The target is calhepatin from Lepidosiren paradoxus: SADEQKLRERFEALDKDKSGTLSVDELYEGVHAVHPKVSRNDIVKIIEKVDTNKDGQVSWQEFIEAFKRLADLKL

The starting antibody Fv, numbered sequentially along each chain: VH: EVQLVESGAEVVKPGASVKMSCKASGYTFTDFNIHWIKQTPGQGLEWIGAIIPKDGTTSYTQKFKVKATLTSDKSSSTAYMQLSSLTSEDSAVYFCARDYGNEGGFIAYWGQGTSVTVSS VL: DIVMTQSPASLTVSLGQRATISCRASKSVKDGNDYLLHWYQQRPGQPPKLLIYLASELRSGVPARFNGSGSGTDFTLNIHPVEEEDAATYYCQHEEDNLYTFGSGTKLEIK

In silico complex, binder last:
């Protein structure tokens, strides 16, 4: 979607070392810029569920799938 | 895998100081904060304070502002707590724990605890 | 400073039944729409383990028989159905302005 594309571009810009993962704060910064009503706690809820090794680094694919579920529930 | 490994048990005399350590691994040490919690045998949990490793900022409950000093070493991914002027009331298990960072950080990962016994 | 009142201090519940543990905070603290109230389980000889965060969010890997609810200053942890492994002490914990306060604990025994 258009929102997904915007988020993708934002996340790629934040992933400067091209590791393919972003921190909680980087993910929040990226999402908040596109969706200002999303709180940091909303991001933490997503990360807590998808970050299987619990290091606080999440791939774009892991994040966007979980975020789409959260957005659907709120819409 | 996230791990917090605390230093070993301490038996110390009243009036002394003790410094315990909490070695973090499995994540980027500066991304999350380290909390310290006291548990007296047979009693509840008491939050002492926290340190933000990124810049060394600390916060403490009023009760522990003089008793405890929190520090960290980014190069070794280790947090430290020093307790001073020990009395028998300081005999407890002390946990270090990691949150999810900056704001709204719930405490998610706990070390195994360091037992401190203050005896004459 | 926030005061946390946790009740009961102990309870004994039959296997398969419901355990209900209450936690009351001296004031309500929210961050956005989320209450900053969390629940922990501690089995003897082990460190505490996070069960529920932000009042009602179940931590990944925690069984669905654990349920957190409440709002304002009154919060509840429900365990249904209670299983043998649930024998432990349960703590609520509240955070405000980077200060953290634990409840006094509730010991759950299974009969």
């Amino acid at each position: 979607s258009a929102d997904e594309q915007k988020l993708r571009e934002r996340f790629e810009a934040l992933d400067k070392d091209k590791s393919g993962t972003l921190s909680v704060d980087e993910l929040y910064e990226g999402v908040h810029a596109v969706h200002p009503k999303v709180s940091r706690n909303d991001i933490v809820k997503i990360i807590e569920k998808v970050d299987t090794n619990k290091d606080g680094q999440v791939s774009w694919q892991e994040f966007i799938e979980a975020f789409k579920r959260l957005a659907d529930l709120k819409l | 895998e996230v791990q917090l490994v605390e230093s070993g048990a301490e038996v110390v005399k009243p009036g002394a100081s003790v410094k315990m350590s909490c070695k973090a691994s499995g994540y980027t040490f500066t991304d999350f904060n380290i909390h310290w919690i006291k548990q007296t045998p047979g009693q509840g949990l008491e939050w002492i304070g926290a340190i933000i490793p990124k810049d060394g900022t600390t916060s403490y409950t009023q009760k522990f502002k003089v008793k405890a000093t929190l520090t960290s070493d980014k190069s070794s991914s280790t947090a430290y707590m020093q307790l001073s002027s020990l009395t028998s009331e300081d005999s407890a298990v002390y946990f270090c724990a990691r949150d999810y960072g900056n704001e709204g950080g719930f405490i998610a990962y706990w070390g195994q605890g360091t037992s401190v016994t203050v005896s004459s | 400073d926030i005061v946390m009142t946790q009740s009961p201090a102990s309870l004994t519940v039959s296997l398969g039944q419901r355990a209900t543990i209450s936690c009351r905070a001296s004031k309500s603290v929210k961050d956005g729409n989320d209450y900053l109230l969390h629940w922990y389980q501690q089995r003897p000889g082990q460190p505490p383990k996070l069960l529920i965060y932000l009042a009602s969010e179940l931590r990944s890997g925690v069984p669905a028989r654990f349920n957190g609810s409440g709002s304002g200053t009154d919060f509840t942890l429900n365990i249904h159905p209670v299983e043998e492994e649930d024998a432990a002490t349960y703590y609520c914990q509240h955070e405000e302005d980077n200060l953290y306060t634990f409840g006094s604990g509730t010991k759950l025994e299974i009969k």

All structures and outcomes described here were predicted by a model, and none was measured in an experiment.

The first mutant combined VH Y100R in CDR-H3 with VL L54Y in CDR-L2, and it was a far poorer predicted binder than the start. VH Y100 had rested against target V44 and E48, with a backbone hydrogen bond to R40, while VL L54 lay against target N41 and K45. The mutant could not be placed reliably, so neither mutation could be singled out.

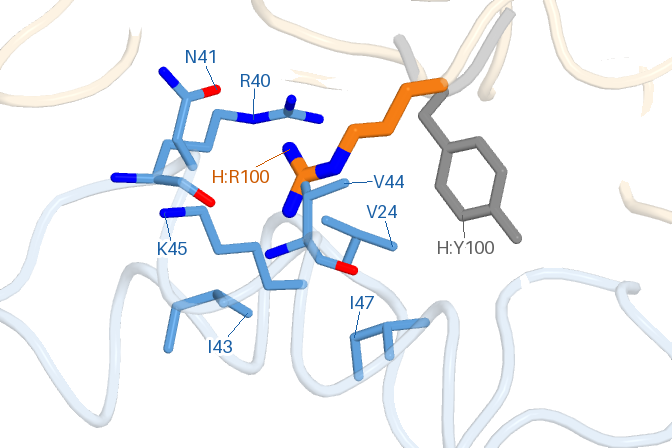
VH Y100R laid onto the earlier pose near target V24, R40, V44 and I47, with the old side chain gray, the new one orange and target residues blue. These views use one predicted model apiece and draw its polar contacts as dashes; the text follows the consensus of the predictions, so the two can differ.

Pairing VL Y53H in the framework with VL S60F in CDR-L2 was predicted to be strongly deleterious. Both original residues had hydrogen-bonded to target E48, and the serine also to target K54. No trustworthy pose emerged, perhaps because a shorter histidine and a bulky, nonpolar phenylalanine could not sustain that network.

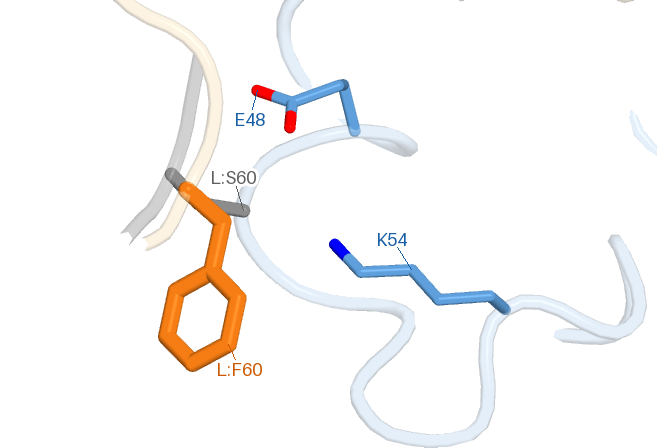
VL S60F laid onto the earlier pose beside target E48 and K54.

With VH D31N in CDR-H1 and VL L54F, the modelled interaction got stronger. VH N31 only grazed target S23 and Q57, giving up the aspartate's hydrogen bond to the latter. VL F54 covered target N41 and K45 as the leucine had, possibly with a broader surface. Elsewhere, VL Y53 gained a hydrogen bond to target K49 and VL E57 lost its salt bridge to target K45. These trades did not clearly explain the gain. Both mutations entered the running best.

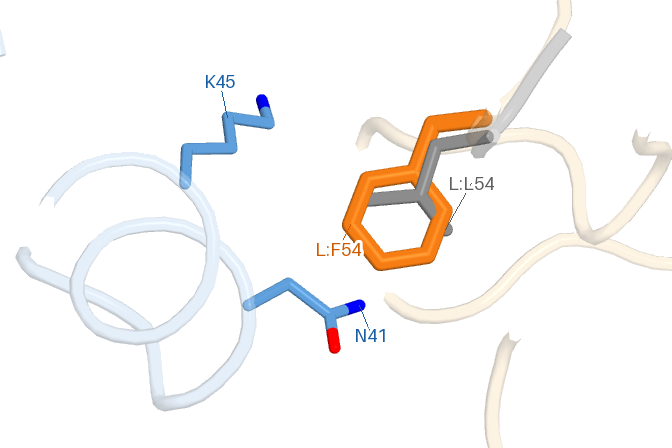
VL L54F with target N41 and K45.

VH E103V in CDR-H3 was predicted to be beneficial. The glutamate had no stable contact in the running best, whereas valine nestled against target V24, D25, Y28 and R40 and made backbone hydrogen bonds to D25 and R40. The pose shifted, and VH Y100 now reached target I47 and hydrogen-bonded to E48. A compact nonpolar side chain probably suited this partly hydrophobic patch better than a negative charge near target D25. The mutation was kept.

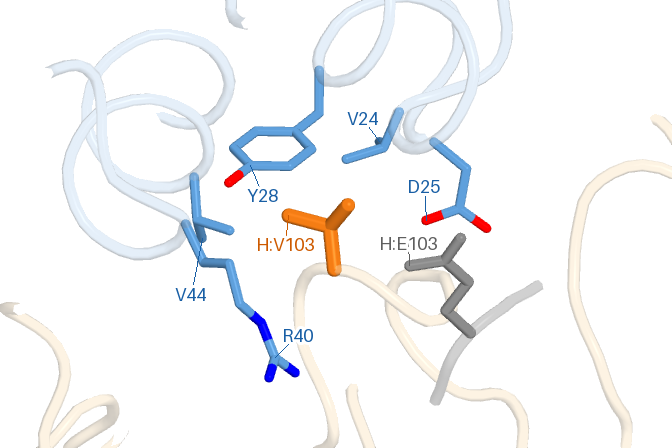
VH E103V with target V24, D25, Y28, R40 and V44, the old binder laid onto the new pose.

VH Y100L made the modelled interaction much weaker than in the running best. Tyrosine had spanned target V24, V44, I47 and E48, hydrogen-bonding to the last. Leucine only skimmed that surface, and the binder shifted. Hydrophobicity alone was apparently no substitute for the ring's reach and polar tip.

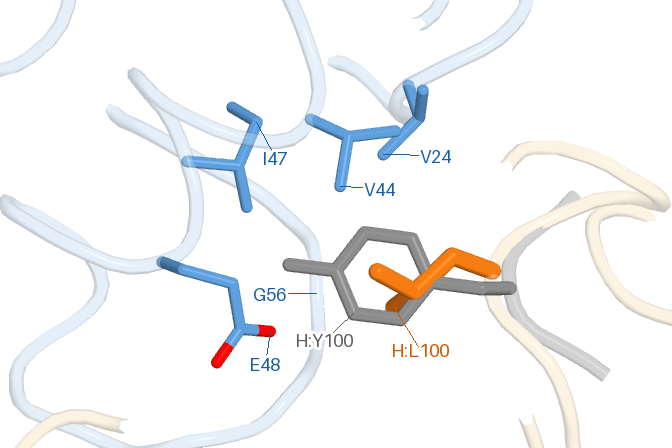
VH Y100L among target V24, V44, I47, E48 and G56.

The next mutant, VH F106L in CDR-H3, was a poorer predicted binder. Phenylalanine had pressed against target V44, which leucine hardly reached, and both VH V103 and VL D34 lost hydrogen bonds to target R40. The larger ring may have helped seat the surrounding loops.

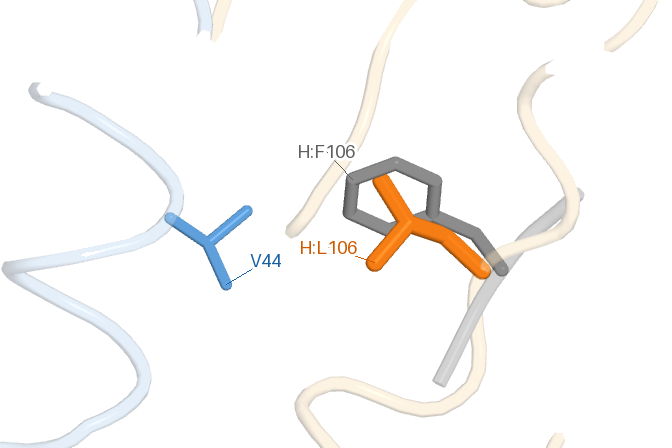
VH F106L beside target V44, the old binder laid onto the new pose.

VH N102F, also in CDR-H3, was expected to hurt badly. Asparagine had sat against target D25, with backbone hydrogen bonds to D25 and R40. Phenylalanine merely leaned on target R40, and in the altered pose VH Y100 lost its contact with target I47 and its hydrogen bond to E48. A rigid ring here probably displaced the loop.

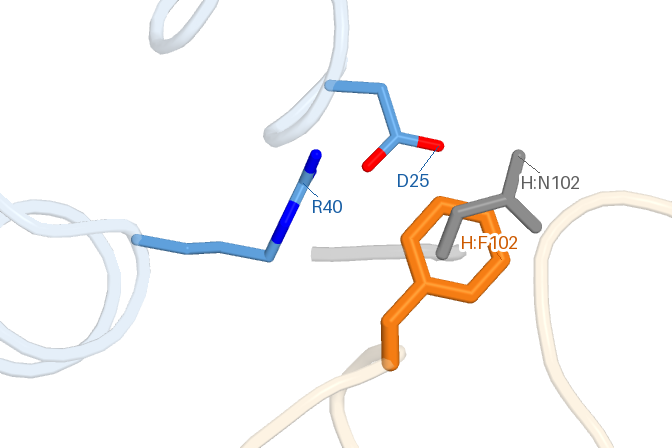
VH N102F with target D25 and R40.

Combining VH Y100L with VL S56D in CDR-L2 gave a far poorer predicted binder. The leucine again made only glancing contacts, and the pose moved. Neither serine nor aspartate at VL 56 engaged the target steadily. Given the single mutant's result, losing the tyrosine was likely explanation enough.

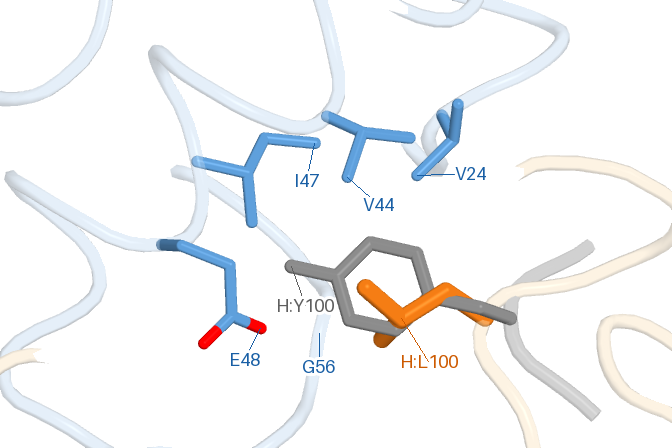
VH Y100L in the double mutant, with target V24, V44, I47, E48 and G56.

With VH Y27H in CDR-H1 and VH F106L, the modelled interaction got much weaker. VH Y27 had lain against target D55 and VH F106 against target V44, and both smaller replacements scarcely met those partners as the binder shifted. The drop exceeded that for VH F106L alone, suggesting that VH Y27 contributed too.

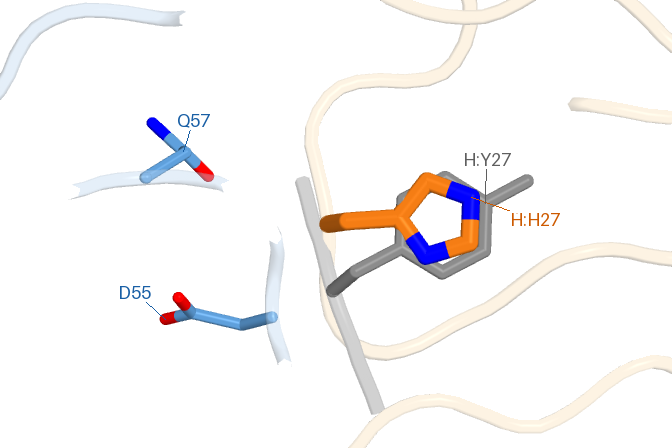
VH Y27H near target D55 and Q57.

VH V103L together with VL R59H in CDR-L2 was predicted to be deleterious. Leucine still fitted against target V24, Y28 and R40 and extended to I43 and V44, but it lacked valine's backbone hydrogen bonds. Histidine, shorter and mostly uncharged, gave up the salt bridge from VL R59 to target E48. Either loss could have been responsible.

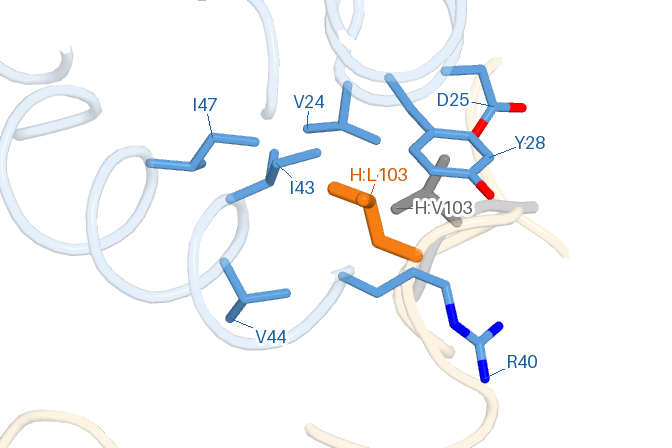
VH V103L with target V24, D25, Y28, R40, I43, V44 and I47.

VH G104I in CDR-H3 weakened the modelled interaction. Glycine had only brushed target R40 and V44, and isoleucine found no lasting contact. Nearby, VH N102 lost its packing against target D25 and its backbone hydrogen bond to R40. Glycine may have allowed a loop shape that a branched residue could not adopt.

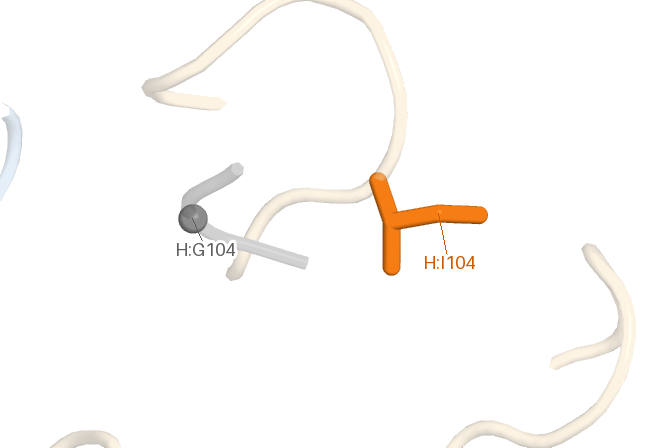
VH G104I, with the old binder laid onto the new pose and no target residue close enough to draw.

A mutant carrying VL D34F in CDR-L1 and VL F54S was a much poorer predicted binder. The aspartate had hydrogen-bonded to target S39 and the backbone of R40 and N41, while VL F54 by now covered target R40, N41 and V44. The mutant had no dependable pose, plausibly because it removed a polar anchor and a packing surface together.

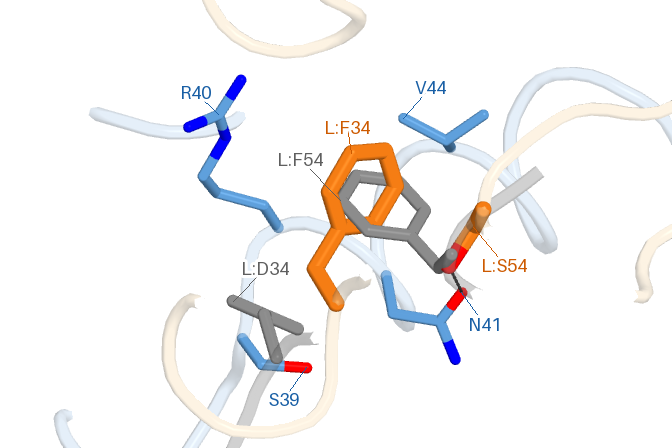
VL D34F and VL F54S with target S39, R40, N41 and V44.

VL F54L, a return to the starting residue, was expected to hurt greatly. Leucine touched target N41 and K45 but did not replace the ring's contacts with R40 and V44. The pose shifted, and VH F32 and VH Y100 lost their hold on target V24 and I47, respectively. This single change showed that the predictions favored phenylalanine here in its own right, at least once VH V103 was present.

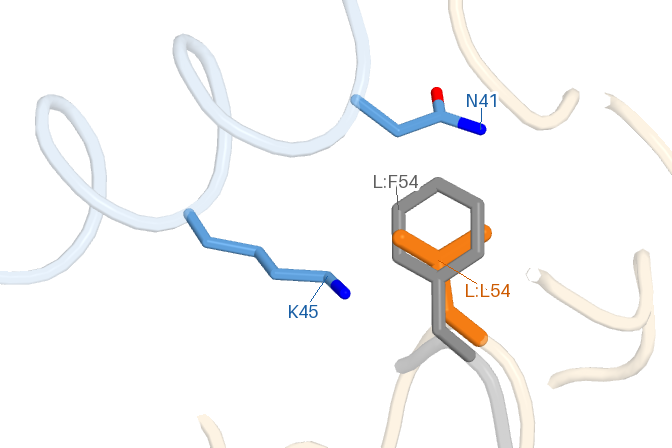
VL F54L beside target N41 and K45, the old binder laid onto the new pose.

VH N102R with VL E57S in CDR-L2 gave a better predicted binder. Arginine preserved the backbone hydrogen bonds to target D25 and R40 that phenylalanine had lost, perhaps because it is flexible and polar. Serine retained a hydrogen bond to target N41 but dropped the salt bridge to K45, which the glutamate had regained in the running best. In CDR-L1, VL N33 gained a hydrogen bond to the backbone of target K37, and VL L36 met target R40. The contacts did not reveal which mutation mattered, and both were carried forward.

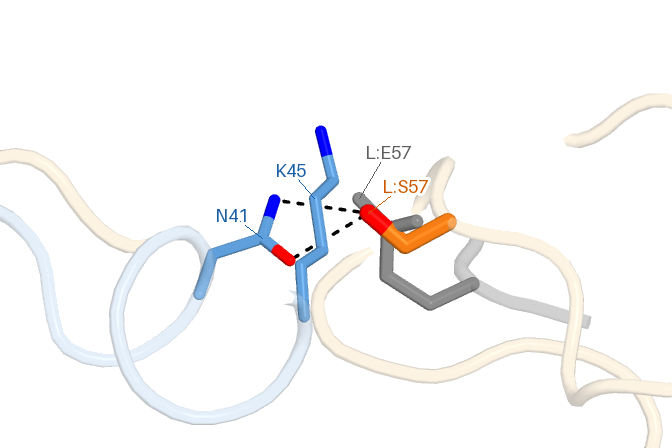
VL E57S with target N41 and K45.

VH F106G plus VL R59Y was predicted to be highly deleterious relative to this running best. Glycine removed the ring that had met target V44, and tyrosine lay against target E48 without arginine's salt bridge. Both losses echoed earlier mutants, although their shares could not be separated.

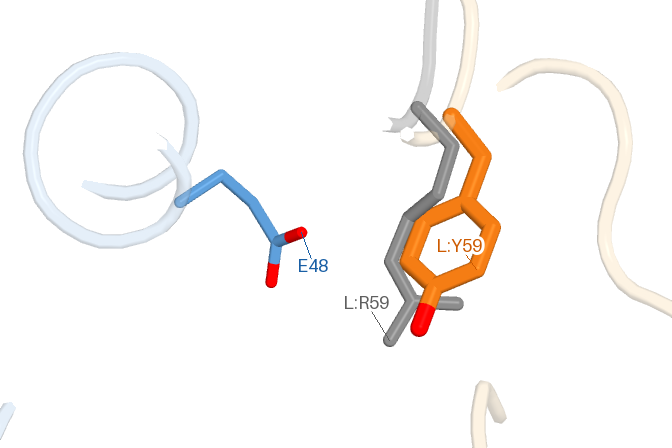
VL R59Y beside target E48.

With VH Y100T and VL S57R, the modelled interaction became far weaker. Threonine was probably too short to cover tyrosine's footprint on target V24, V44, I47 and E48, and arginine may have crowded the serine's site at target N41. No reliable pose was available to check either idea.

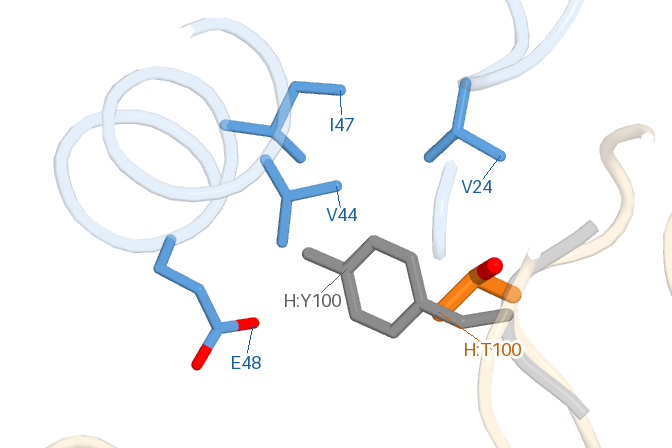
VH Y100T laid onto the earlier pose near target V24, V44, I47 and E48.

The best design overall carried VH D31N, N102R and E103V with VL L54F and E57S. It was a far better predicted binder than the start, with a confidently modelled interface.

Its sequence: VH: EVQLVESGAEVVKPGASVKMSCKASGYTFTNFNIHWIKQTPGQGLEWIGAIIPKDGTTSYTQKFKVKATLTSDKSSSTAYMQLSSLTSEDSAVYFCARDYGRVGGFIAYWGQGTSVTVSS VL: DIVMTQSPASLTVSLGQRATISCRASKSVKDGNDYLLHWYQQRPGQPPKLLIYFASSLRSGVPARFNGSGSGTDFTLNIHPVEEEDAATYYCQHEEDNLYTFGSGTKLEIK

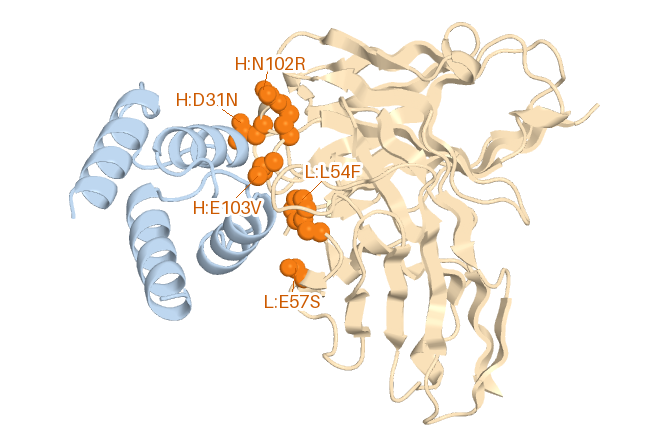
The final complex, with the target pale blue, the binder pale orange and side chains that differ from the start as orange spheres.

Against calhepatin, the predictions favored covering the helical surface around target V24, Y28, I43, V44 and I47 with aromatic and compact nonpolar side chains. Tyrosine at VH 100 and phenylalanines at VH 106 and VL 54 converged on target V44, and leucine was a poorer substitute at each. At VH 103, valine was preferred to glutamate.

Around that core, the favored design made polar contacts. VL D34 bonded to the backbone of target R40 and N41, VL S57 to target N41, and VL R59 paired with target E48, though these positions were only changed in double mutants. At VH 102, asparagine or arginine supported backbone hydrogen bonds to target D25 and R40. The predictions argued against shrinking the core aromatics, placing bulky hydrophobic residues at VH 102 or VH 104 and, less certainly, removing the charged anchors at VL 34 and VL 59.